Editing a minibinder against dihydroneopterin triphosphate diphosphatase

The surface this binder covers takes in a strand, the helix that follows it and nearby loops of dihydroneopterin triphosphate diphosphatase from Acidobacteriota. The binder, 87 residues long, meets it mainly with its first helix and first strand. Every structure and change in binding here comes from computation, not experiment.

Target: MEYKQPLSIQVVIFADTSEGRHYLLLSRVAGHGGFWQSVTGSLEVGETHTQAAVREVREETGINSAEDELIELGVINNFEIAPQWRGKYAPGVERNEEVCFALKVDRCEVLIDTREHDAYVWAPYDRSIEMLYWDSSKRAFAAARLLAE

Starting binder: MLSRAILERIERTVNRFLRWLFKKKREEAREEFFFPKDGVRLELVATEKRVRVTVEQGDRREELSMSKENLRKRKKPVDLSKVFPVE

Computed backbone of the complex, before any changes:
Amino acid sequence: MEYKQPLSIQVVIFADTSEGRHYLLLSRVAGHGGFWQSVTGSLEVGETHTQAAVREVREETGINSAEDELIELGVINNFEIAPQWRGKYAPGVERNEEVCFALKVDRCEVLIDTREHDAYVWAPYDRSIEMLYWDSSKRAFAAARLLAE
Amino acid sequence: MLSRAILERIERTVNRFLRWLFKKKREEAREEFFFPKDGVRLELVATEKRVRVTVEQGDRREELSMSKENLRKRKKPVDLSKVFPVE
Repeated sequence: MEYKQPLSIQVVIFADTSEGRHYLLLSRVAGHGGFWQSVTGSLEVGETHTQAAVREVREETGINSAEDELIELGVINNFEIAPQWRGKYAPGVERNEEVCFALKVDRCEVLIDTREHDAYVWAPYDRSIEMLYWDSSKRAFAAARLLAE
Repeated sequence: MLSRAILERIERTVNRFLRWLFKKKREEAREEFFFPKDGVRLELVATEKRVRVTVEQGDRREELSMSKENLRKRKKPVDLSKVFPVE
């Protein structure tokens, strides 16, 4: 049996520019909800959290990073797994634990997987908070905002 | 030329930005949206008195500048279909 792990990561990708800190948001294609989010994903069997974070960033944005470039934000989100996704998890699993990281990047080309996301934006903090769909992402962004340049 | 679908997406994006801009009373803001499947880059720039919308696709670049004063008077969302060509 190969069940999805109820352990996930979020990565707040940011760049410091002359106009301030900007954050990367991705828009999910309409068939997958059509909302703006950051990089997220479940751990695969045998992965550490930082391994999953590096993998998900590469898969969703084309950005390559080392595990030691990830910044632990000290934010852990615990949320209910939506009913429509419960079948992907072992029986009795109802909640997911998400560990949040940040990744500072220089301005770079983002190569999204157009089957999963259809757009991306670099946005300042207050605009990002307005656009983000998940409250769990907003907590991670708030922590990332406080990081030193 | 823009497809109807991407124009509608751009229009919603612009109008959401404008609602946020005026609700928060922001004097300045700059955002860049990228739509890779369509090859579109959308830039939104707000200054003290104006909002500039730039749409790039391939070698084509179209730009619209709107006064904040006129935008505040509008009762309907901005309609971009007469400004940016659609095929």

Each mutant is compared with the template, the best design so far. All edits are in the binder.

Problem: What does W20Y do in the first helix?

Solution: By the model, binding is about as likely as before, so the template stays. Tyrosine lies against target R127 and E130 as tryptophan does, suggesting that either ring can cover them.

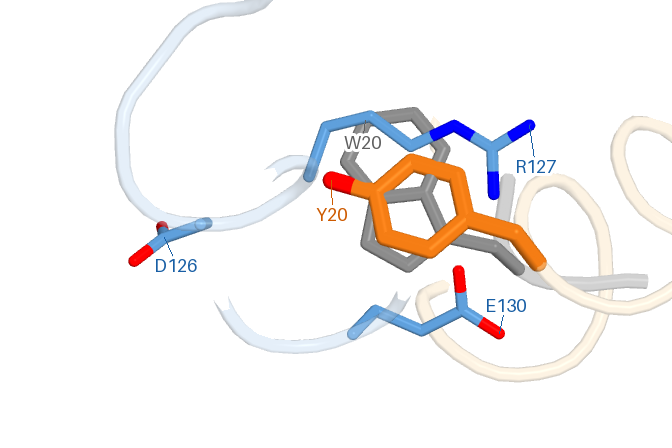
W20Y beside target D126, R127 and E130, with the old side chain gray, the new one orange and the target blue. Throughout, dashed lines are the polar contacts of just the one model drawn; the description keeps to bonds found in a majority of the models.

Problem: How do F34H and F35Y fare in the first strand?

Solution: The model finds this mutant more likely to bind, and it becomes the template. H34 keeps the backbone hydrogen bond and packing with target Y120, and its polar ring adds another hydrogen bond there. Y35 still rests on target A119. Binder R30 and E31 also gain contacts with target H22 and A123, respectively. The extra bonding may help, but neither edit is tested alone.

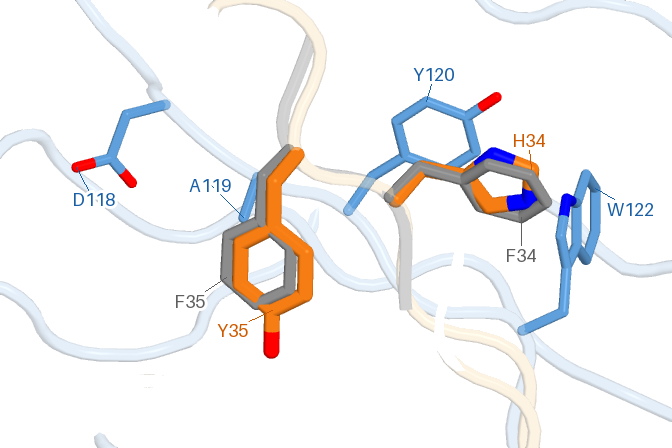
F34H and F35Y with target D118, A119, Y120 and W122.

Problem: What about R60E in the fourth strand, with V83S in a loop?

Solution: Predicted binding becomes more likely, and both edits join the template. Neither position has a lasting target contact before or after, so the contacts leave this unexplained.

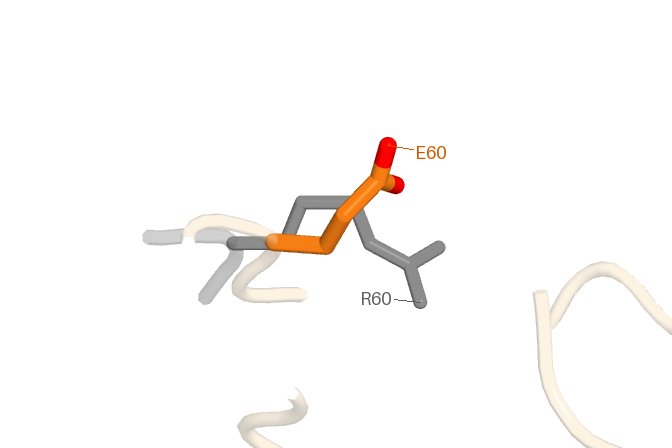
R60E, with no target residue near enough to draw.

Problem: What follows from R9V in the first helix?

Solution: The mutant is less likely to bind, by the model, and is dropped. Arginine hydrogen-bonds to target S27 and forms a salt bridge with D118. Short, nonpolar valine does neither, which probably accounts for the decline.

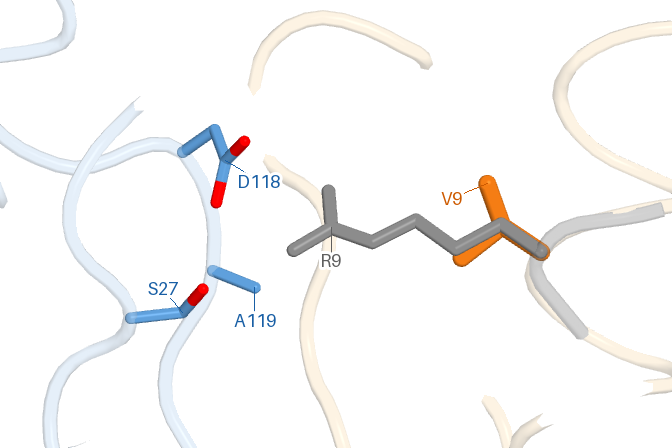
R9V near target S27, D118 and A119.

Problem: How does the first strand take E31L and E32I?

Solution: The modelled chance of binding falls, and the template stands. L31 still lies against the target but loses glutamate's salt bridge to R127. I32 only brushes the target, giving up a salt bridge to R107 and a backbone hydrogen bond with W122. Binder R30 loses its contacts too. These basic target residues seem to prefer acidic partners.

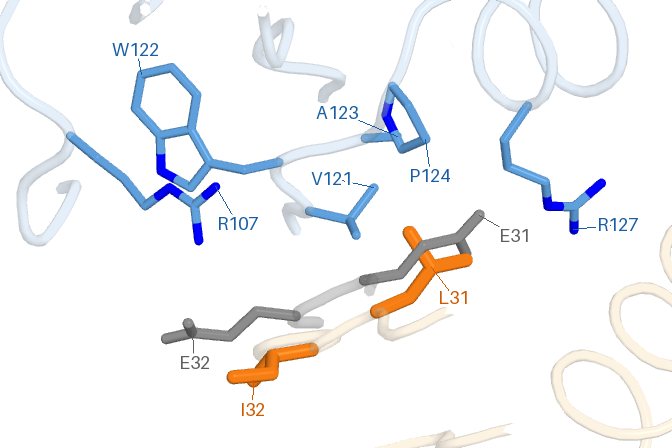
E31L and E32I with target R107, W122, R127 and their neighbors.

Problem: What happens with E31G and F33Y, in the same strand?

Solution: Binding is far less likely in the model, so neither is kept. The mutant cannot be placed reliably on the target. Glycine removes the acid that meets target R127, while tyrosine adds a hydroxyl where F33 nestles among target W36, V121 and M131. Either could be responsible.

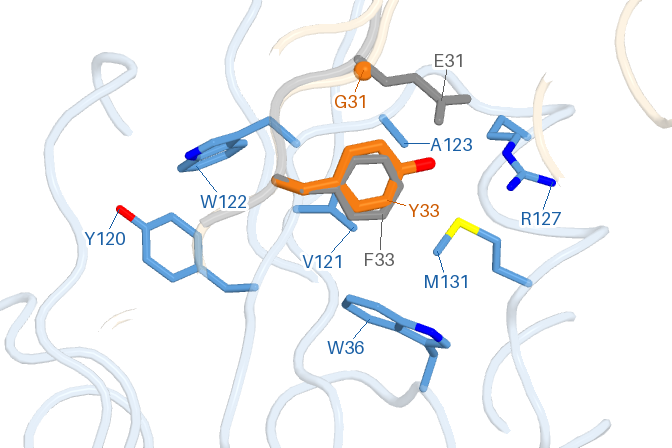
F33Y and E31G with target residues including W36, V121, R127 and M131.

Problem: What does R30V do in the first strand?

Solution: This mutant is more likely to bind, by the model, and takes over as template. Valine gives up arginine's packing and salt bridge with target E19 but keeps the backbone hydrogen bond to H22. The contacts don't explain the gain, though valine's liking for strands may steady the backbone.

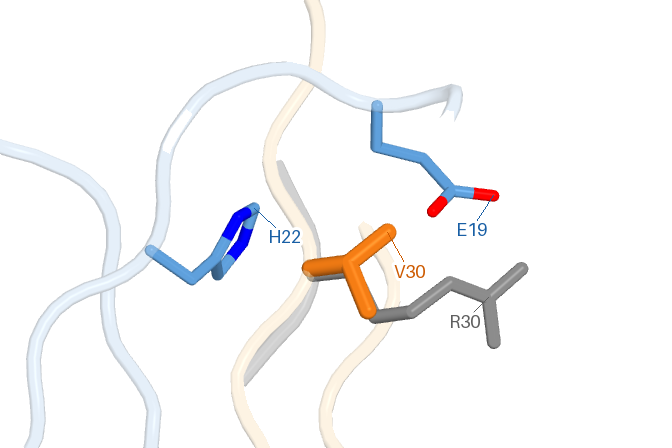
R30V beside target E19 and H22.

Problem: What if F33G is paired with E43R in the second strand?

Solution: The model rates binding far less likely, and the pair is discarded. Glycine only grazes target Y120 and V121, vacating the ring's place among W36, V121 and M131. R43 gains a salt bridge to target E19, while binder R16 loses one to E130. The missing ring is a plausible cause, though not an isolated one.

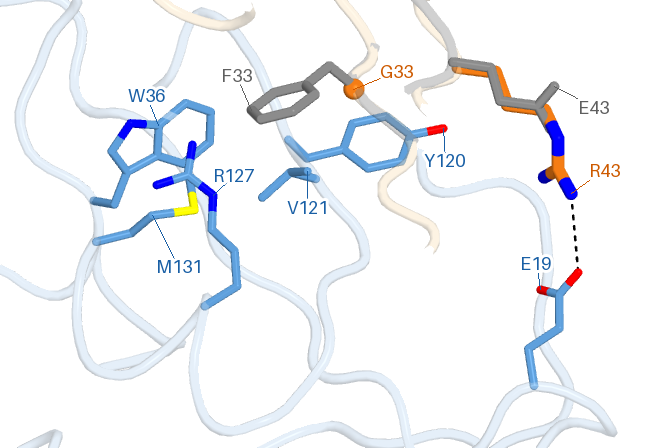
F33G and E43R with target residues including E19, W36, V121 and M131.

Problem: How about F33V, with P36S in the loop after the first strand?

Solution: Predicted binding is much less likely, leaving the template unchanged. No dependable complex emerges. Valine may be too small to replace the ring, and serine swaps out a rigid proline that leans on target I112.

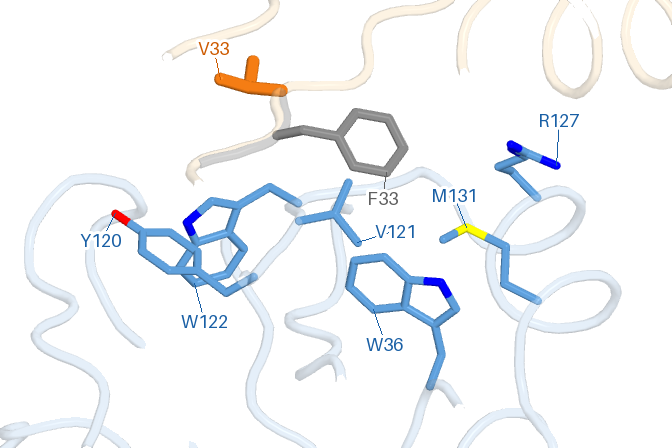
F33V with target W36, V121, M131 and nearby residues.

Problem: What comes of R16S in the first helix and R26K in the following loop?

Solution: The model judges the mutant less likely to bind, and it is set aside. K26 preserves the salt bridge to target D126. S16 trades a like-charge encounter with target R127 for a hydrogen bond, but loses arginine's salt bridge and hydrogen bond to E130. Those links may be worth more than the repulsion costs.

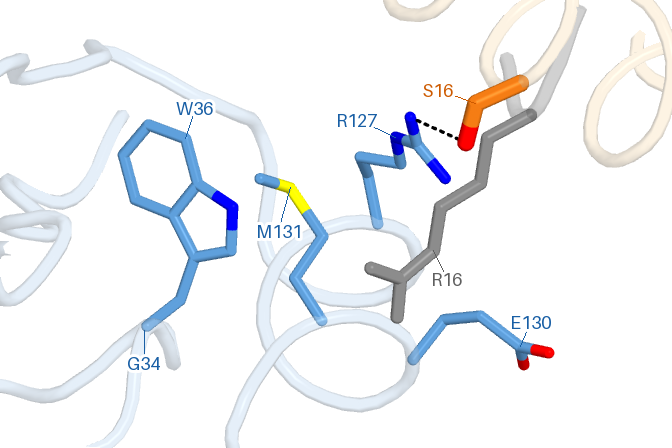
R16S with target residues including R127, E130 and M131.

Problem: And R26P in that loop, with Y35E in the first strand?

Solution: The computed likelihood of binding drops sharply, so the template holds. The binder's position becomes uncertain. Proline cannot make the salt bridge to target D126, and glutamate replaces the ring on target A119 with a charge near acidic D118. Both may hurt.

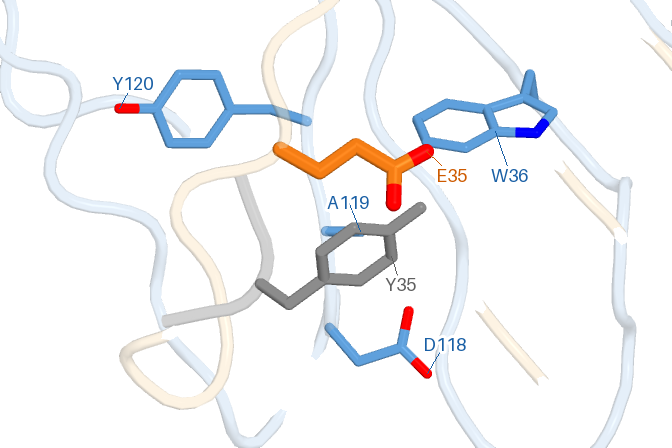
Y35E, laid onto the earlier design's pose, with target W36, D118, A119 and Y120.

Problem: What do R9K and E43R do together?

Solution: By the model, binding is far less likely, and neither edit goes forward. Lysine keeps the salt bridge to target D118 but loses the hydrogen bond to S27, and position 43 has no lasting contact either way. Binder W20, V30 and E31 each lose a contact. Charge alone may not suffice at position 9, but E43R could share the blame.

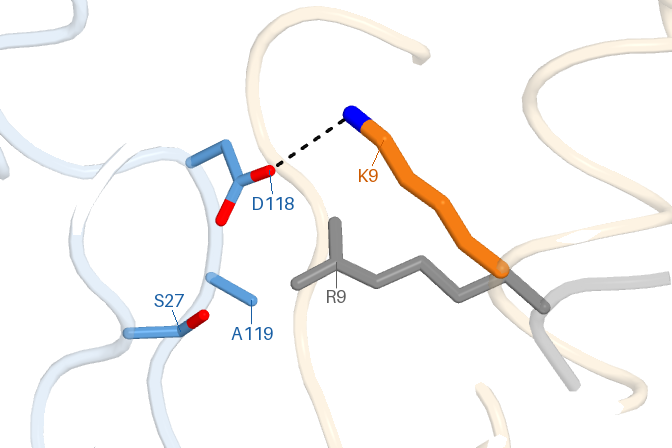
R9K near target S27, D118 and A119.

Problem: How do T13L in the first helix and F84L in a loop fare?

Solution: The mutant is far less likely to bind in the model and is not kept. Leucine 13 skims target W36 and R127, where threonine skims only R127. Position 84 stays out of steady contact, and binder E31 slips off target P124. These small shifts don't explain so large a fall.

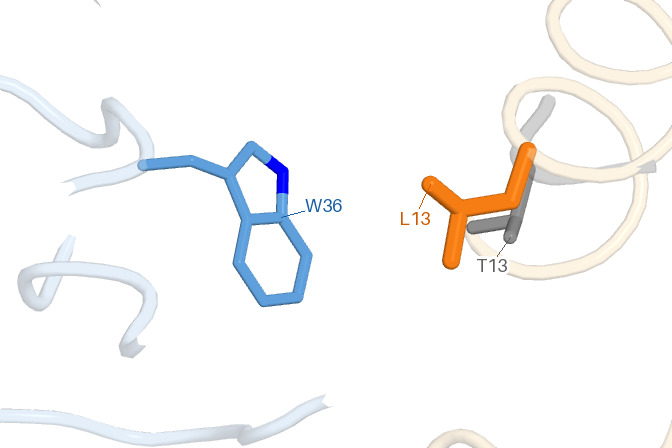
T13L beside target W36.

Problem: What about R9Q and F17M, both in the first helix?

Solution: Binding becomes much less likely, the model says, and the template remains. No trustworthy placement is found. Neutral glutamine cannot form a salt bridge with target D118. F17 only glances off target R127, though its ring might support the binder's own fold.

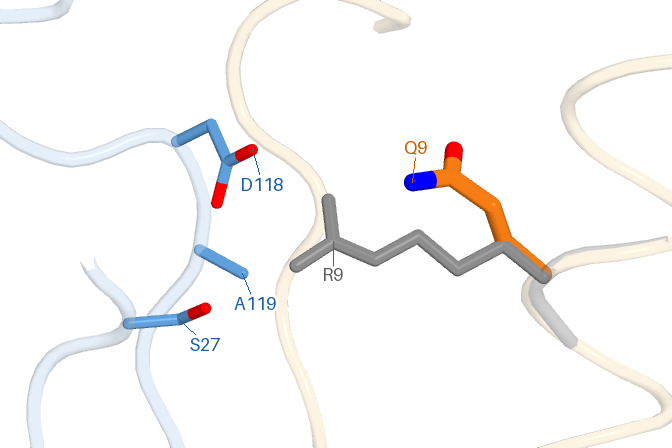
R9Q, laid onto the earlier design's pose, with target S27, D118 and A119.

Problem: What happens when W20K accompanies F33E?

Solution: The model makes binding far less likely, and both are dropped. It cannot settle on a complex. Lysine removes the ring covering target D126, R127 and E130, while glutamate puts a charge into the nonpolar patch at W36, V121 and M131, probably a costly place for one.

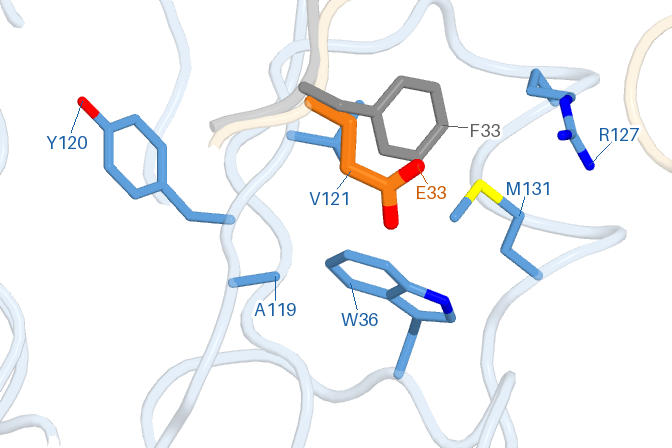
F33E, laid onto the earlier design's pose, with target residues including W36, V121 and M131.

Problem: What do E31Q and Y35H do in the first strand?

Solution: This pair is far less likely to bind, by the model, and the template is retained. The binding arrangement is again unclear. Glutamine lacks the charge that pairs with target R127, and histidine offers A119 a smaller, more polar ring. Their effects cannot be separated.

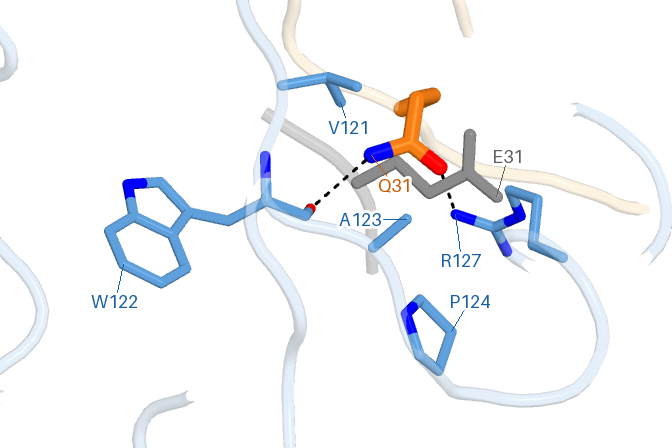
E31Q with target V121, W122, A123, P124 and R127.

The best design carries R30V, F34H, F35Y, R60E and V83S. By the model, it is far more likely to bind than the start, and its interface is predicted with confidence.

Final binder: MLSRAILERIERTVNRFLRWLFKKKREEAVEEFHYPKDGVRLELVATEKRVRVTVEQGDEREELSMSKENLRKRKKPVDLSKSFPVE

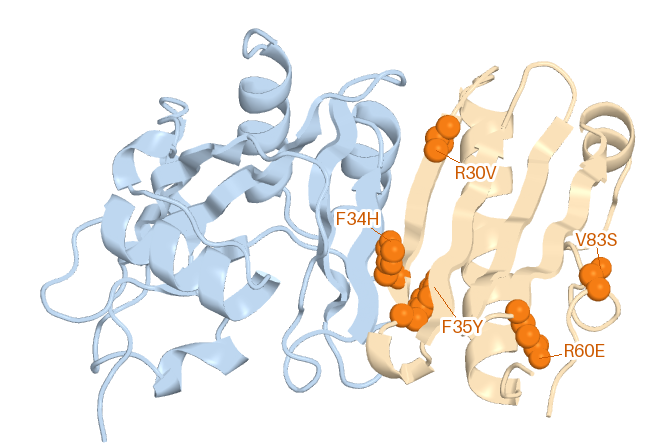
The final complex, with the target pale blue, the binder pale orange and side chains that differ from the start as orange spheres.

The predictions favor a binder strand whose backbone pairs with target Y120 and W122. Along it, they favor valine at 30, glutamates at 31 and 32 for target R127 and R107, phenylalanine at 33 for the W36, V121 and M131 patch, and histidine and tyrosine at 34 and 35 over Y120 and A119. Elsewhere in the binder, they favor arginine at 9 for target S27 and D118, arginine at 16 for E130, an aromatic ring at 20 and a positive charge at 26 for D126.

They argue against stripping the charges from binder positions 9, 16, 31 and 32, or replacing F33, though most of that evidence comes from paired edits. Not every salt bridge is needed: the model prefers V30 to an arginine that reaches target E19.